# Mutating a minibinder against a CdiI immunity protein

The target, a CdiI immunity protein domain-containing protein from Mixta: MSNENYPSMREFFDIIWGPTSSDSFGFSYPEMVSTYINSVGRDEYLDYIIADIDKFLKEHPENASASVAFDALFSLPGFSLRFPPTLTVFLTWLSSYLKELAQQ

The starting binder, 75 residues long: PFLNLSALETIIVANLIDYLPELIKEVVPPEDDAPLKTVEEIGERFRRAGGKITEEDFETLKRLLNEMHKRRRAQ

In silico complex, binder last:
Amino acid sequence: MSNENYPSMREFFDIIWGPTSSDSFGFSYPEMVSTYINSVGRDEYLDYIIADIDKFLKEHPENASASVAFDALFSLPGFSLRFPPTLTVFLTWLSSYLKELAQQ
Amino acid sequence: PFLNLSALETIIVANLIDYLPELIKEVVPPEDDAPLKTVEEIGERFRRAGGKITEEDFETLKRLLNEMHKRRRAQ
């Protein structure tokens, strides 16, 4: 895709937070992430996910612009609001958590 | 011989089955229909089994995902 800058991040969110939200099933976000990574994602692909998240945060350091870019990436208005306390705080946590999982 | 998956693992498998055709179409030429057929057949077995998957089928999904990632990076 000519304008796709974060393909591994987009895929990661599409698979874990797909059309049926895990919120309807009562799982915490750390549980969802660790289960996915332990099941399918513990190879070099995990590094590409982390790199995409870190690139996104570097290119969108302010939460307002990050939220706009994130919602546009998924063509889903308001998708960024699903990730409290703000999207940028959530993505910062996620990058750190994935780095921890990569070391196991 | 179905894997004993947790509910969350089963949801992940279902989401992966639904996602892979989109990725395959992105990175595999349309004349090569083998990856799509493979995922479709696994999906049919998964649905017929009531959301259960064999180790062999799950390993095949994971292998396909990795191969598609490699192709996407090579583009």
């Amino acid at each position: 895709m000519s304008n796709e800058n974060y393909p591994s991040m987009r895929e990661f969110f599409d698979i874990i937070w797909g059309p049926t939200s895990s919120d309807s099933f009562g799982f915490s976000y750390p549980e969802m992430v660790s289960t996915y990574i332990n099941s399918v994602g513990r190879d070099e692909y995990l590094d590409y996910i982390i790199a995409d998240i870190d690139k996104f945060l570097k290119e969108h350091p302010e939460n307002a612009s990050a939220s706009v870019a994130f919602d546009a990436l998924f063509s889903l208005p308001g998708f960024s609001l699903r990730f409290p306390p703000t999207l940028t705080v959530f993505l910062t946590w996620l990058s750190s958590y994935l780095k921890e999982l990569a070391q196991q | 011989p179905f894997l004993n998956l947790s509910a969350l693992e089963t949801i992940i498998v279902a989401n992966l089955i639904d996602y892979l055709p989109e990725l395959i179409k992105e990175v595999v030429p349309p004349e090569d229909d083998a990856p799509l057929k493979t995922v479709e057949e696994i999906g049919e077995r998964f649905r017929r089994a009531g959301g259960k998957i064999t180790e062999e089928d799950f390993e095949t999904l994971k292998r396909l995902l990795n191969e598609m990632h490699k192709r996407r990076r090579a583009q």

The site is mostly helical. It includes acidic residues (Glu4, Glu11, Asp14), nonpolar and aromatic ones (Ile15, Phe25, Phe27, Met32, Tyr36, Val40, Tyr45, Tyr48), and a loop running through Gly18, Pro19 and Thr20. The binder meets it with helices 1 and 3.

None of these binders has been made or assayed, so every structure and binding effect is a prediction. Each mutant is built from and compared with the baseline, the best design so far.

## 1. L16E

Problem: What happens when Leu16, in binder helix 1, becomes glutamate?

Solution: L16E is predicted to be severely damaging. Leu16 only grazes target Ile15 and Val40, and the mutant has no reliable docked arrangement to inspect. A charge is probably costly in these nonpolar surroundings. The starting design remains the baseline.

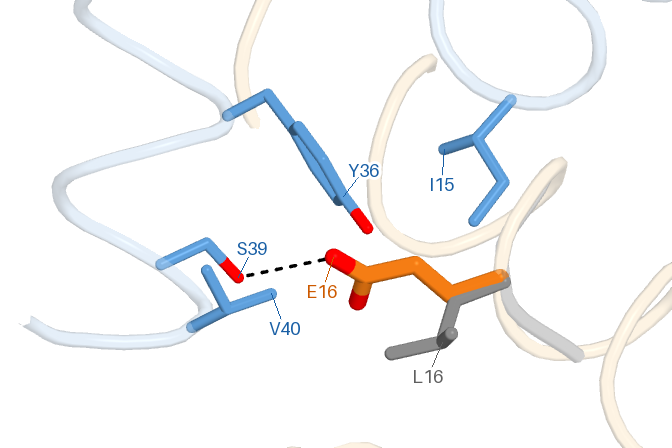
L16E near target Ile15, Tyr36, Ser39 and Val40, with the old side chain gray, the new one orange and target residues blue. The close-ups each come from a single predicted structure, whose polar contacts are dashed; the text counts only contacts that most of the models share.

## 2. H69R

Problem: How does arginine compare with His69 in binder helix 3?

Solution: Predicted affinity is higher, and H69R joins the baseline. His69 hydrogen-bonds to target Glu11 and rests against Glu11 and Tyr45. Arginine keeps that packing, forms a salt bridge with Glu11, and hydrogen-bonds to Tyr36 and the Val40 backbone. Its reach and positive charge appear to suit this acidic, polar spot. Elsewhere, binder Asn15 gains a hydrogen bond to target Thr20, while binder Phe58 loses its packing on Val40.

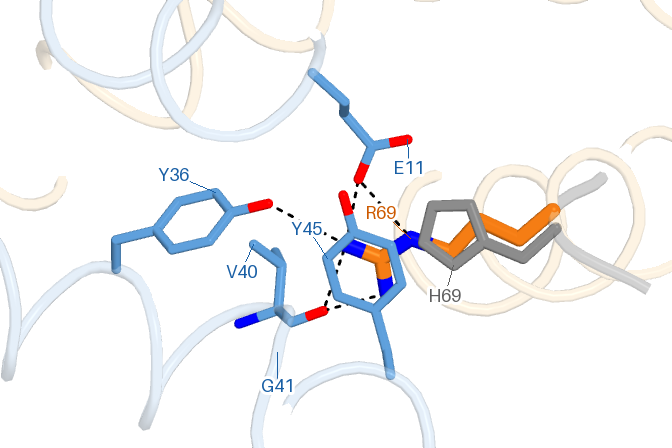
H69R with target Glu11, Tyr36, Val40 and Tyr45.

## 3. R69V

Problem: What does valine do in place of the binder's Arg69?

Solution: R69V is computed to be unfavorable. Valine sits against target Tyr45 and Tyr48, but the salt bridge to Glu11 and the hydrogen bonds to Tyr36 and Val40 disappear. Nonpolar contact apparently cannot replace them, and Arg69 stays.

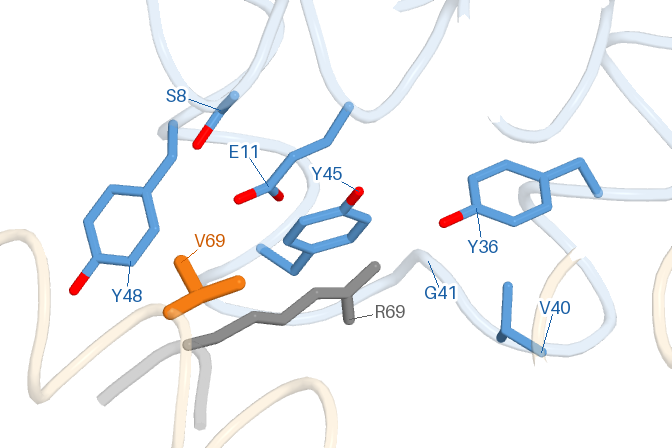
R69V with target Glu11, Tyr36, Val40, Tyr45 and Tyr48.

## 4. L8Q and R69Y

Problem: How does the binder fare with glutamine at position 8 of helix 1 and tyrosine at position 69?

Solution: Predicted affinity is far lower, so neither mutation is kept. In the baseline, Leu8 nestles among target Phe27, Glu31, Met32 and Thr35, while Arg69 pairs with Glu11. The mutant cannot be placed on the target with any certainty. It gives up both a hydrophobic contact and a charge pair, and their costs cannot be separated here.

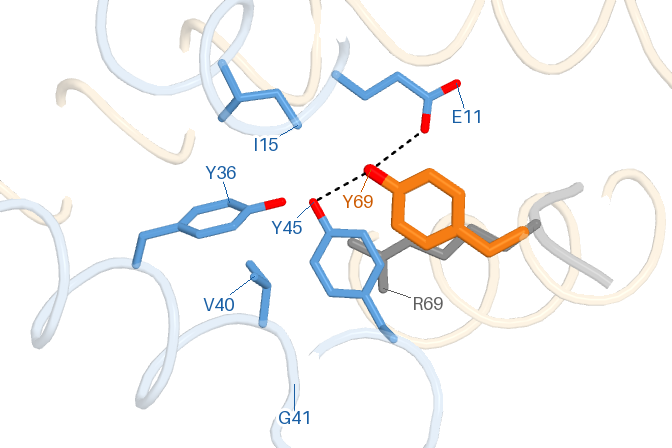
R69Y, one of this mutant's mutations, with target Glu11, Ile15, Tyr36 and Tyr45.

## 5. E22R and E26R

Problem: What follows from turning Glu22 and Glu26 of binder helix 1 into arginines?

Solution: The pair is predicted to be advantageous, and both enter the baseline. Glu22 forms a salt bridge with target Arg10 but also lies near the like-charged Asp14; Arg22 has no lasting contact in this model. Glu26 has no regular partner, whereas Arg26 pairs with target Glu4. Binder Arg69 loses its bond to the Val40 backbone. Relief of repulsion and the new salt bridge are both possible explanations, and this mutant cannot distinguish them.

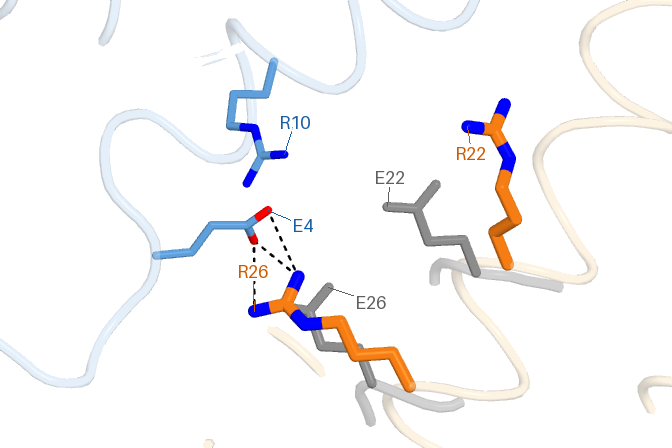
E22R and E26R with target Glu4 and Arg10.

## 6. N15T

Problem: What is the effect of threonine at Asn15, in binder helix 1?

Solution: N15T is computed to be strongly unfavorable and is dropped. Asn15 hydrogen-bonds to the backbone of target Ile15 and Thr20. Threonine touches Ile15 and Ser21 but makes neither bond. Although still polar, it probably lacks the reach and geometry of the asparagine amide.

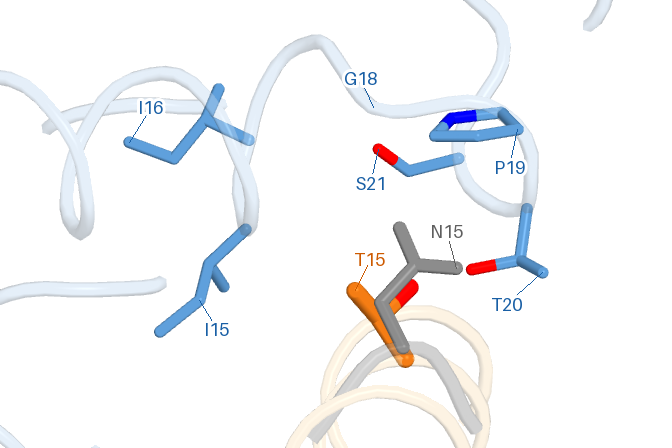
N15T with target Ile15, Thr20 and Ser21.

## 7. R69Y

Problem: What does tyrosine at binder position 69 do on its own?

Solution: Predicted affinity falls sharply, and the baseline keeps Arg69. Tyrosine hydrogen-bonds to target Glu11 and lies against Glu11, Tyr45 and Tyr48, but loses the salt bridge and the bond to Tyr36. Since uncharged valine costs less, the bulky, rigid ring may add a penalty beyond the missing charge. R69Y alone could account for much of the loss in mutant 4.

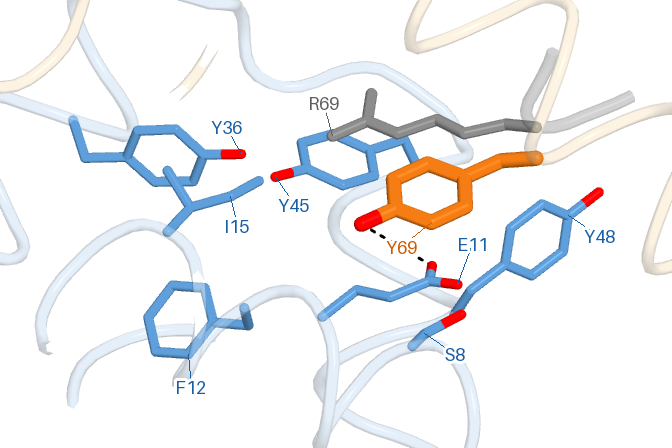
R69Y with target Glu11, Tyr36, Tyr45 and Tyr48.

## 8. R26H and R72S

Problem: How does the binder respond to histidine at position 26 together with serine at position 72, in helix 3?

Solution: The combination is predicted to be damaging and is set aside. His26 exchanges the salt bridge with target Glu4 for contact with Met1. Arg72 lies against target Pro7 and pairs with Glu11, whereas the short Ser72 merely brushes Ser2. The lost charge pairs are a plausible cause, though neither mutation is isolated.

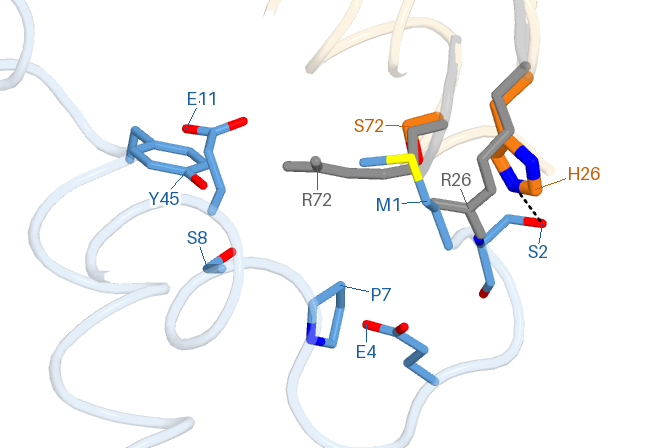
R26H and R72S with target Met1, Ser2, Glu4, Pro7 and Glu11.

## 9. Y19F and F58P

Problem: What results from phenylalanine at position 19 of binder helix 1 and proline at position 58 of helix 3?

Solution: Predicted affinity is much lower, leaving the baseline unchanged. Phe19 preserves the packing of Tyr19 against target Glu11, Asp14 and Ile15, but has no hydroxyl to bond with Glu11. Pro58 loses the contact of Phe58 with target Val40, and binder Lys62 loses Val40 too. Proline may also distort the helix. Either mutation, or both, could be responsible.

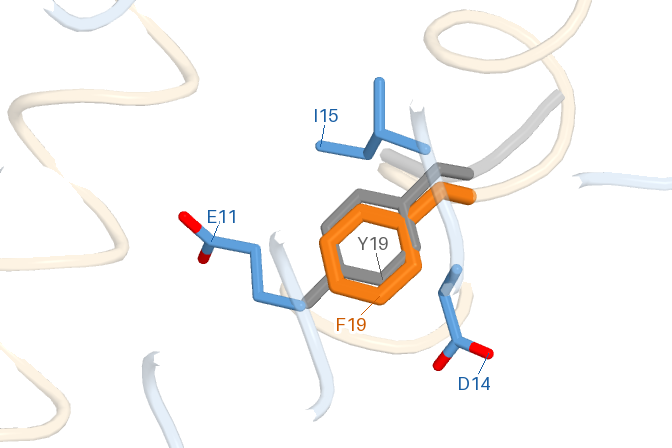
Y19F, one of this mutant's mutations, with target Glu11, Asp14 and Ile15.

## 10. L16N and K62M

Problem: What happens when binder Leu16 becomes asparagine and Lys62, in helix 3, becomes methionine?

Solution: This mutant is computed to be highly unfavorable and is not retained. The contacts say little about why: Asn16 rests on target Ile15, and Met62 meets Val40 as lysine does. Together with L16E, the result suggests that position 16 needs a nonpolar side chain, although K62M may contribute.

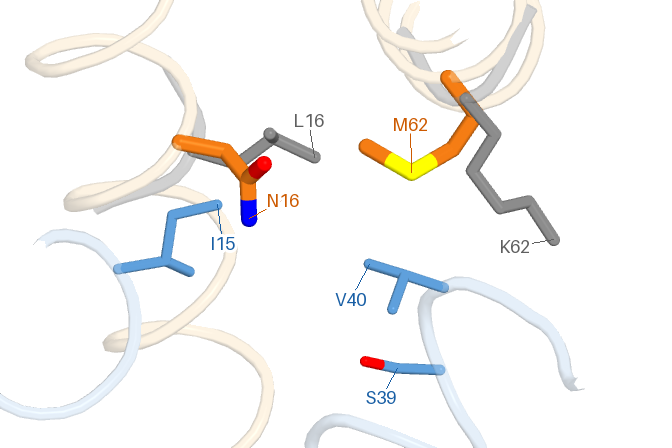
L16N and K62M with target Ile15, Ser39 and Val40.

## 11. A7P and R26E

Problem: How does proline at position 7 of binder helix 1 fare alongside a return to Glu26?

Solution: The pair is predicted to be tolerated, with no clear gain, so the baseline stands. Pro7, like alanine, only skims target Phe27. Glu26 gives up the salt bridge with target Glu4. Unless the mutations offset each other, that bridge matters little, which hints that E22R drives the gain in mutant 5.

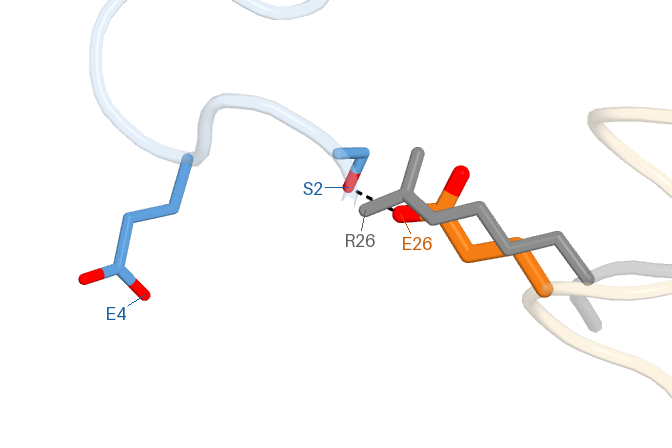
R26E, one of this mutant's mutations, with target Ser2 and Glu4.

## 12. K62Q

Problem: What does glutamine do in place of the binder's Lys62?

Solution: Predicted affinity is about the same, and Lys62 stays. Glutamine trades packing against target Val40 for a hydrogen bond to the Ser39 backbone, while binder Leu65 and Arg69 regain contact with Val40. These changes seem to balance, and a positive charge appears unnecessary here.

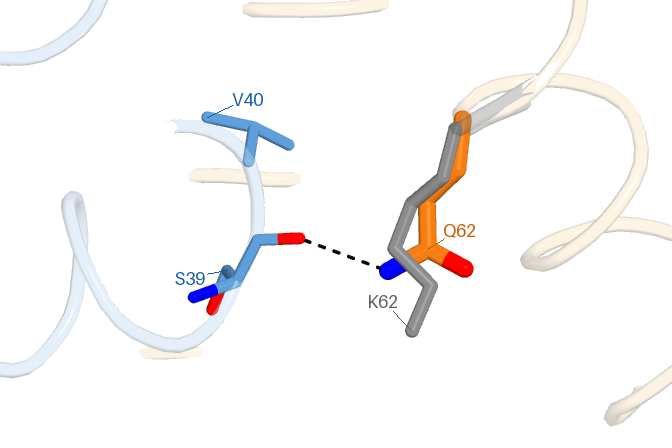
K62Q with target Ser39 and Val40.

## 13. E9F and R69V

Problem: What comes of combining phenylalanine at position 9 of binder helix 1 with valine at position 69?

Solution: The combination is computed to be unfavorable and is discarded. Glu9 lightly touches target Thr35 and Ser39, and Phe9 finds no stable partner. Val69 again lies on Tyr45 and Tyr48 without the polar links to Glu11 and Tyr36. The outcome resembles R69V alone, so that mutation may be enough to explain it.

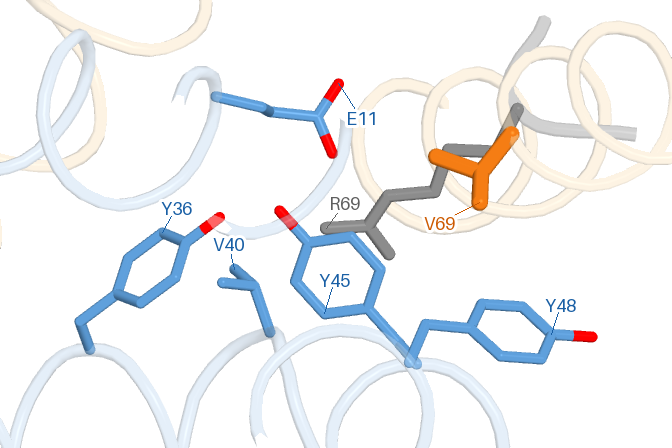
R69V, one of this mutant's mutations, with target Glu11, Tyr36, Tyr45 and Tyr48.

## 14. L8S and R69Y

Problem: How does serine at binder position 8 fare when paired with tyrosine at position 69?

Solution: The mutant is predicted to be very damaging, and neither mutation carries forward. Ser8 hydrogen-bonds to target Glu31 and Thr35 but loses the contact leucine makes with Met32. Tyr69 bonds to the target's own Ser8 instead of engaging Glu11 and Tyr36. Binder Asn15 also loses its bond to the Thr20 backbone. Because R69Y alone has a large predicted cost, the effect of L8S remains uncertain.

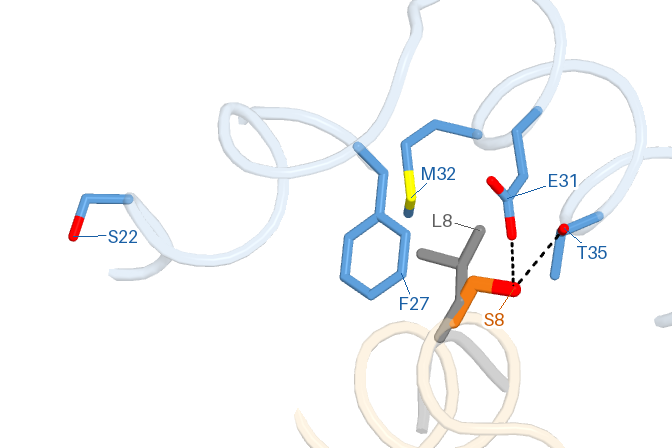
L8S, one of this mutant's mutations, with target Phe27, Glu31, Met32 and Thr35.

## 15. N15Y

Problem: What is the effect of tyrosine at the binder's Asn15?

Solution: Predicted affinity is far lower, so Asn15 remains. The ring lies against target Ile15, Ile16 and Ser21, but the hydrogen bonds to the Ile15 and Thr20 backbone are gone. Small threonine and large tyrosine lose the same bonds, suggesting that they matter more here than added packing.

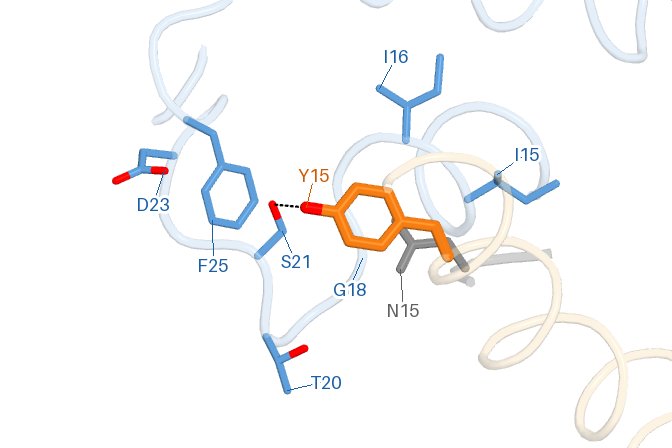
N15Y with target Ile15, Ile16, Thr20 and Ser21.

## 16. V13I

Problem: What happens when Val13, in binder helix 1, becomes isoleucine?

Solution: V13I is predicted to be advantageous and joins the baseline. Neither side chain makes sustained contact with the target, so the contacts do not explain the gain. The extra carbon might improve packing within the binder, but that is conjecture.

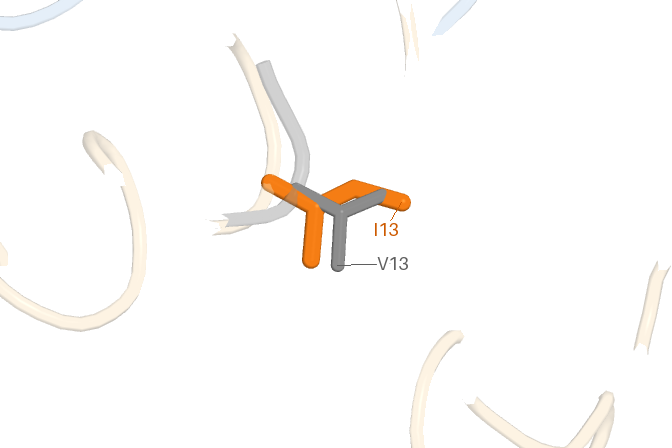
V13I, with no target residue close enough to be drawn.

## 17. R26D

Problem: How does aspartate compare with the binder's Arg26?

Solution: R26D is computed to be neutral, and the baseline is unchanged. Arg26 pairs with target Glu4 but also sits near the positively charged Arg10. Aspartate engages neither, so it may shed an attraction and a repulsion together. As in mutant 11, the charge at position 26 seems to matter little.

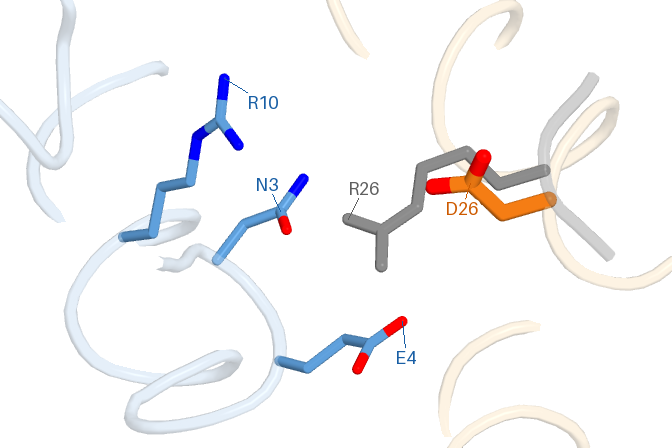
R26D with target Asn3, Glu4 and Arg10.

## What this target wants from a binder

The best design overall is mutant 16, carrying V13I, E22R, E26R and H69R: PFLNLSALETIIIANLIDYLPRLIKRVVPPEDDAPLKTVEEIGERFRRAGGKITEEDFETLKRLLNEMRKRRRAQ

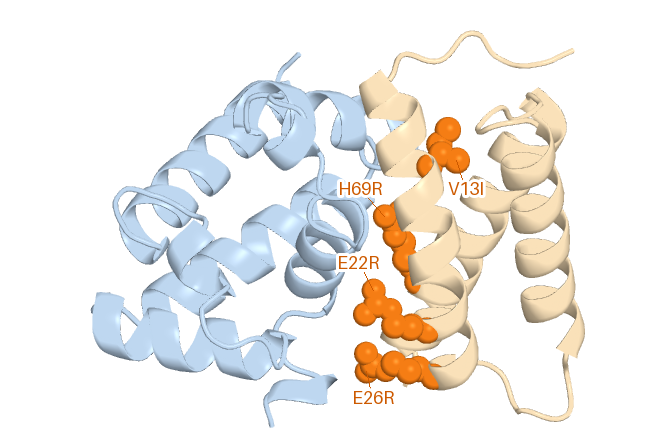
The final complex, with the target pale blue, the binder pale orange and the side chains that differ from the start shown as orange spheres.

Its predicted affinity is far higher than that of the starting design, and its interface is modelled with confidence.

The predictions favor a binder that surrounds target Glu11 with positive charges and hydrogen-bond donors. Arginine is the best residue tried at binder position 69, where it also bonds to target Tyr36. Binder Arg72 and Tyr19 engage Glu11 too, though each is mutated only alongside another position. Arg22 pairs with target Asp14 in the final model, where the starting glutamate faces a like charge. At binder position 15, the predictions favor asparagine, whose amide reaches the backbone of target Ile15 and Thr20.

Nonpolar side chains carry much of the remaining modelled interface, although their individual contributions are not isolated. Binder Leu8 lies against target Phe27 and Met32, Ile11 against Phe25, Ile12 against Thr35 and Tyr36, and Phe58 against Val40. Leucine is favored at binder position 16 despite its light contact, and isoleucine at position 13 despite having none. Positions 26 and 62 appear to allow some choice.

The predictions argue most clearly against glutamate at binder position 16, threonine or tyrosine at 15, and valine or especially tyrosine at 69. At positions 15 and 69, extra packing does not appear to make up for the specific polar bonds it replaces.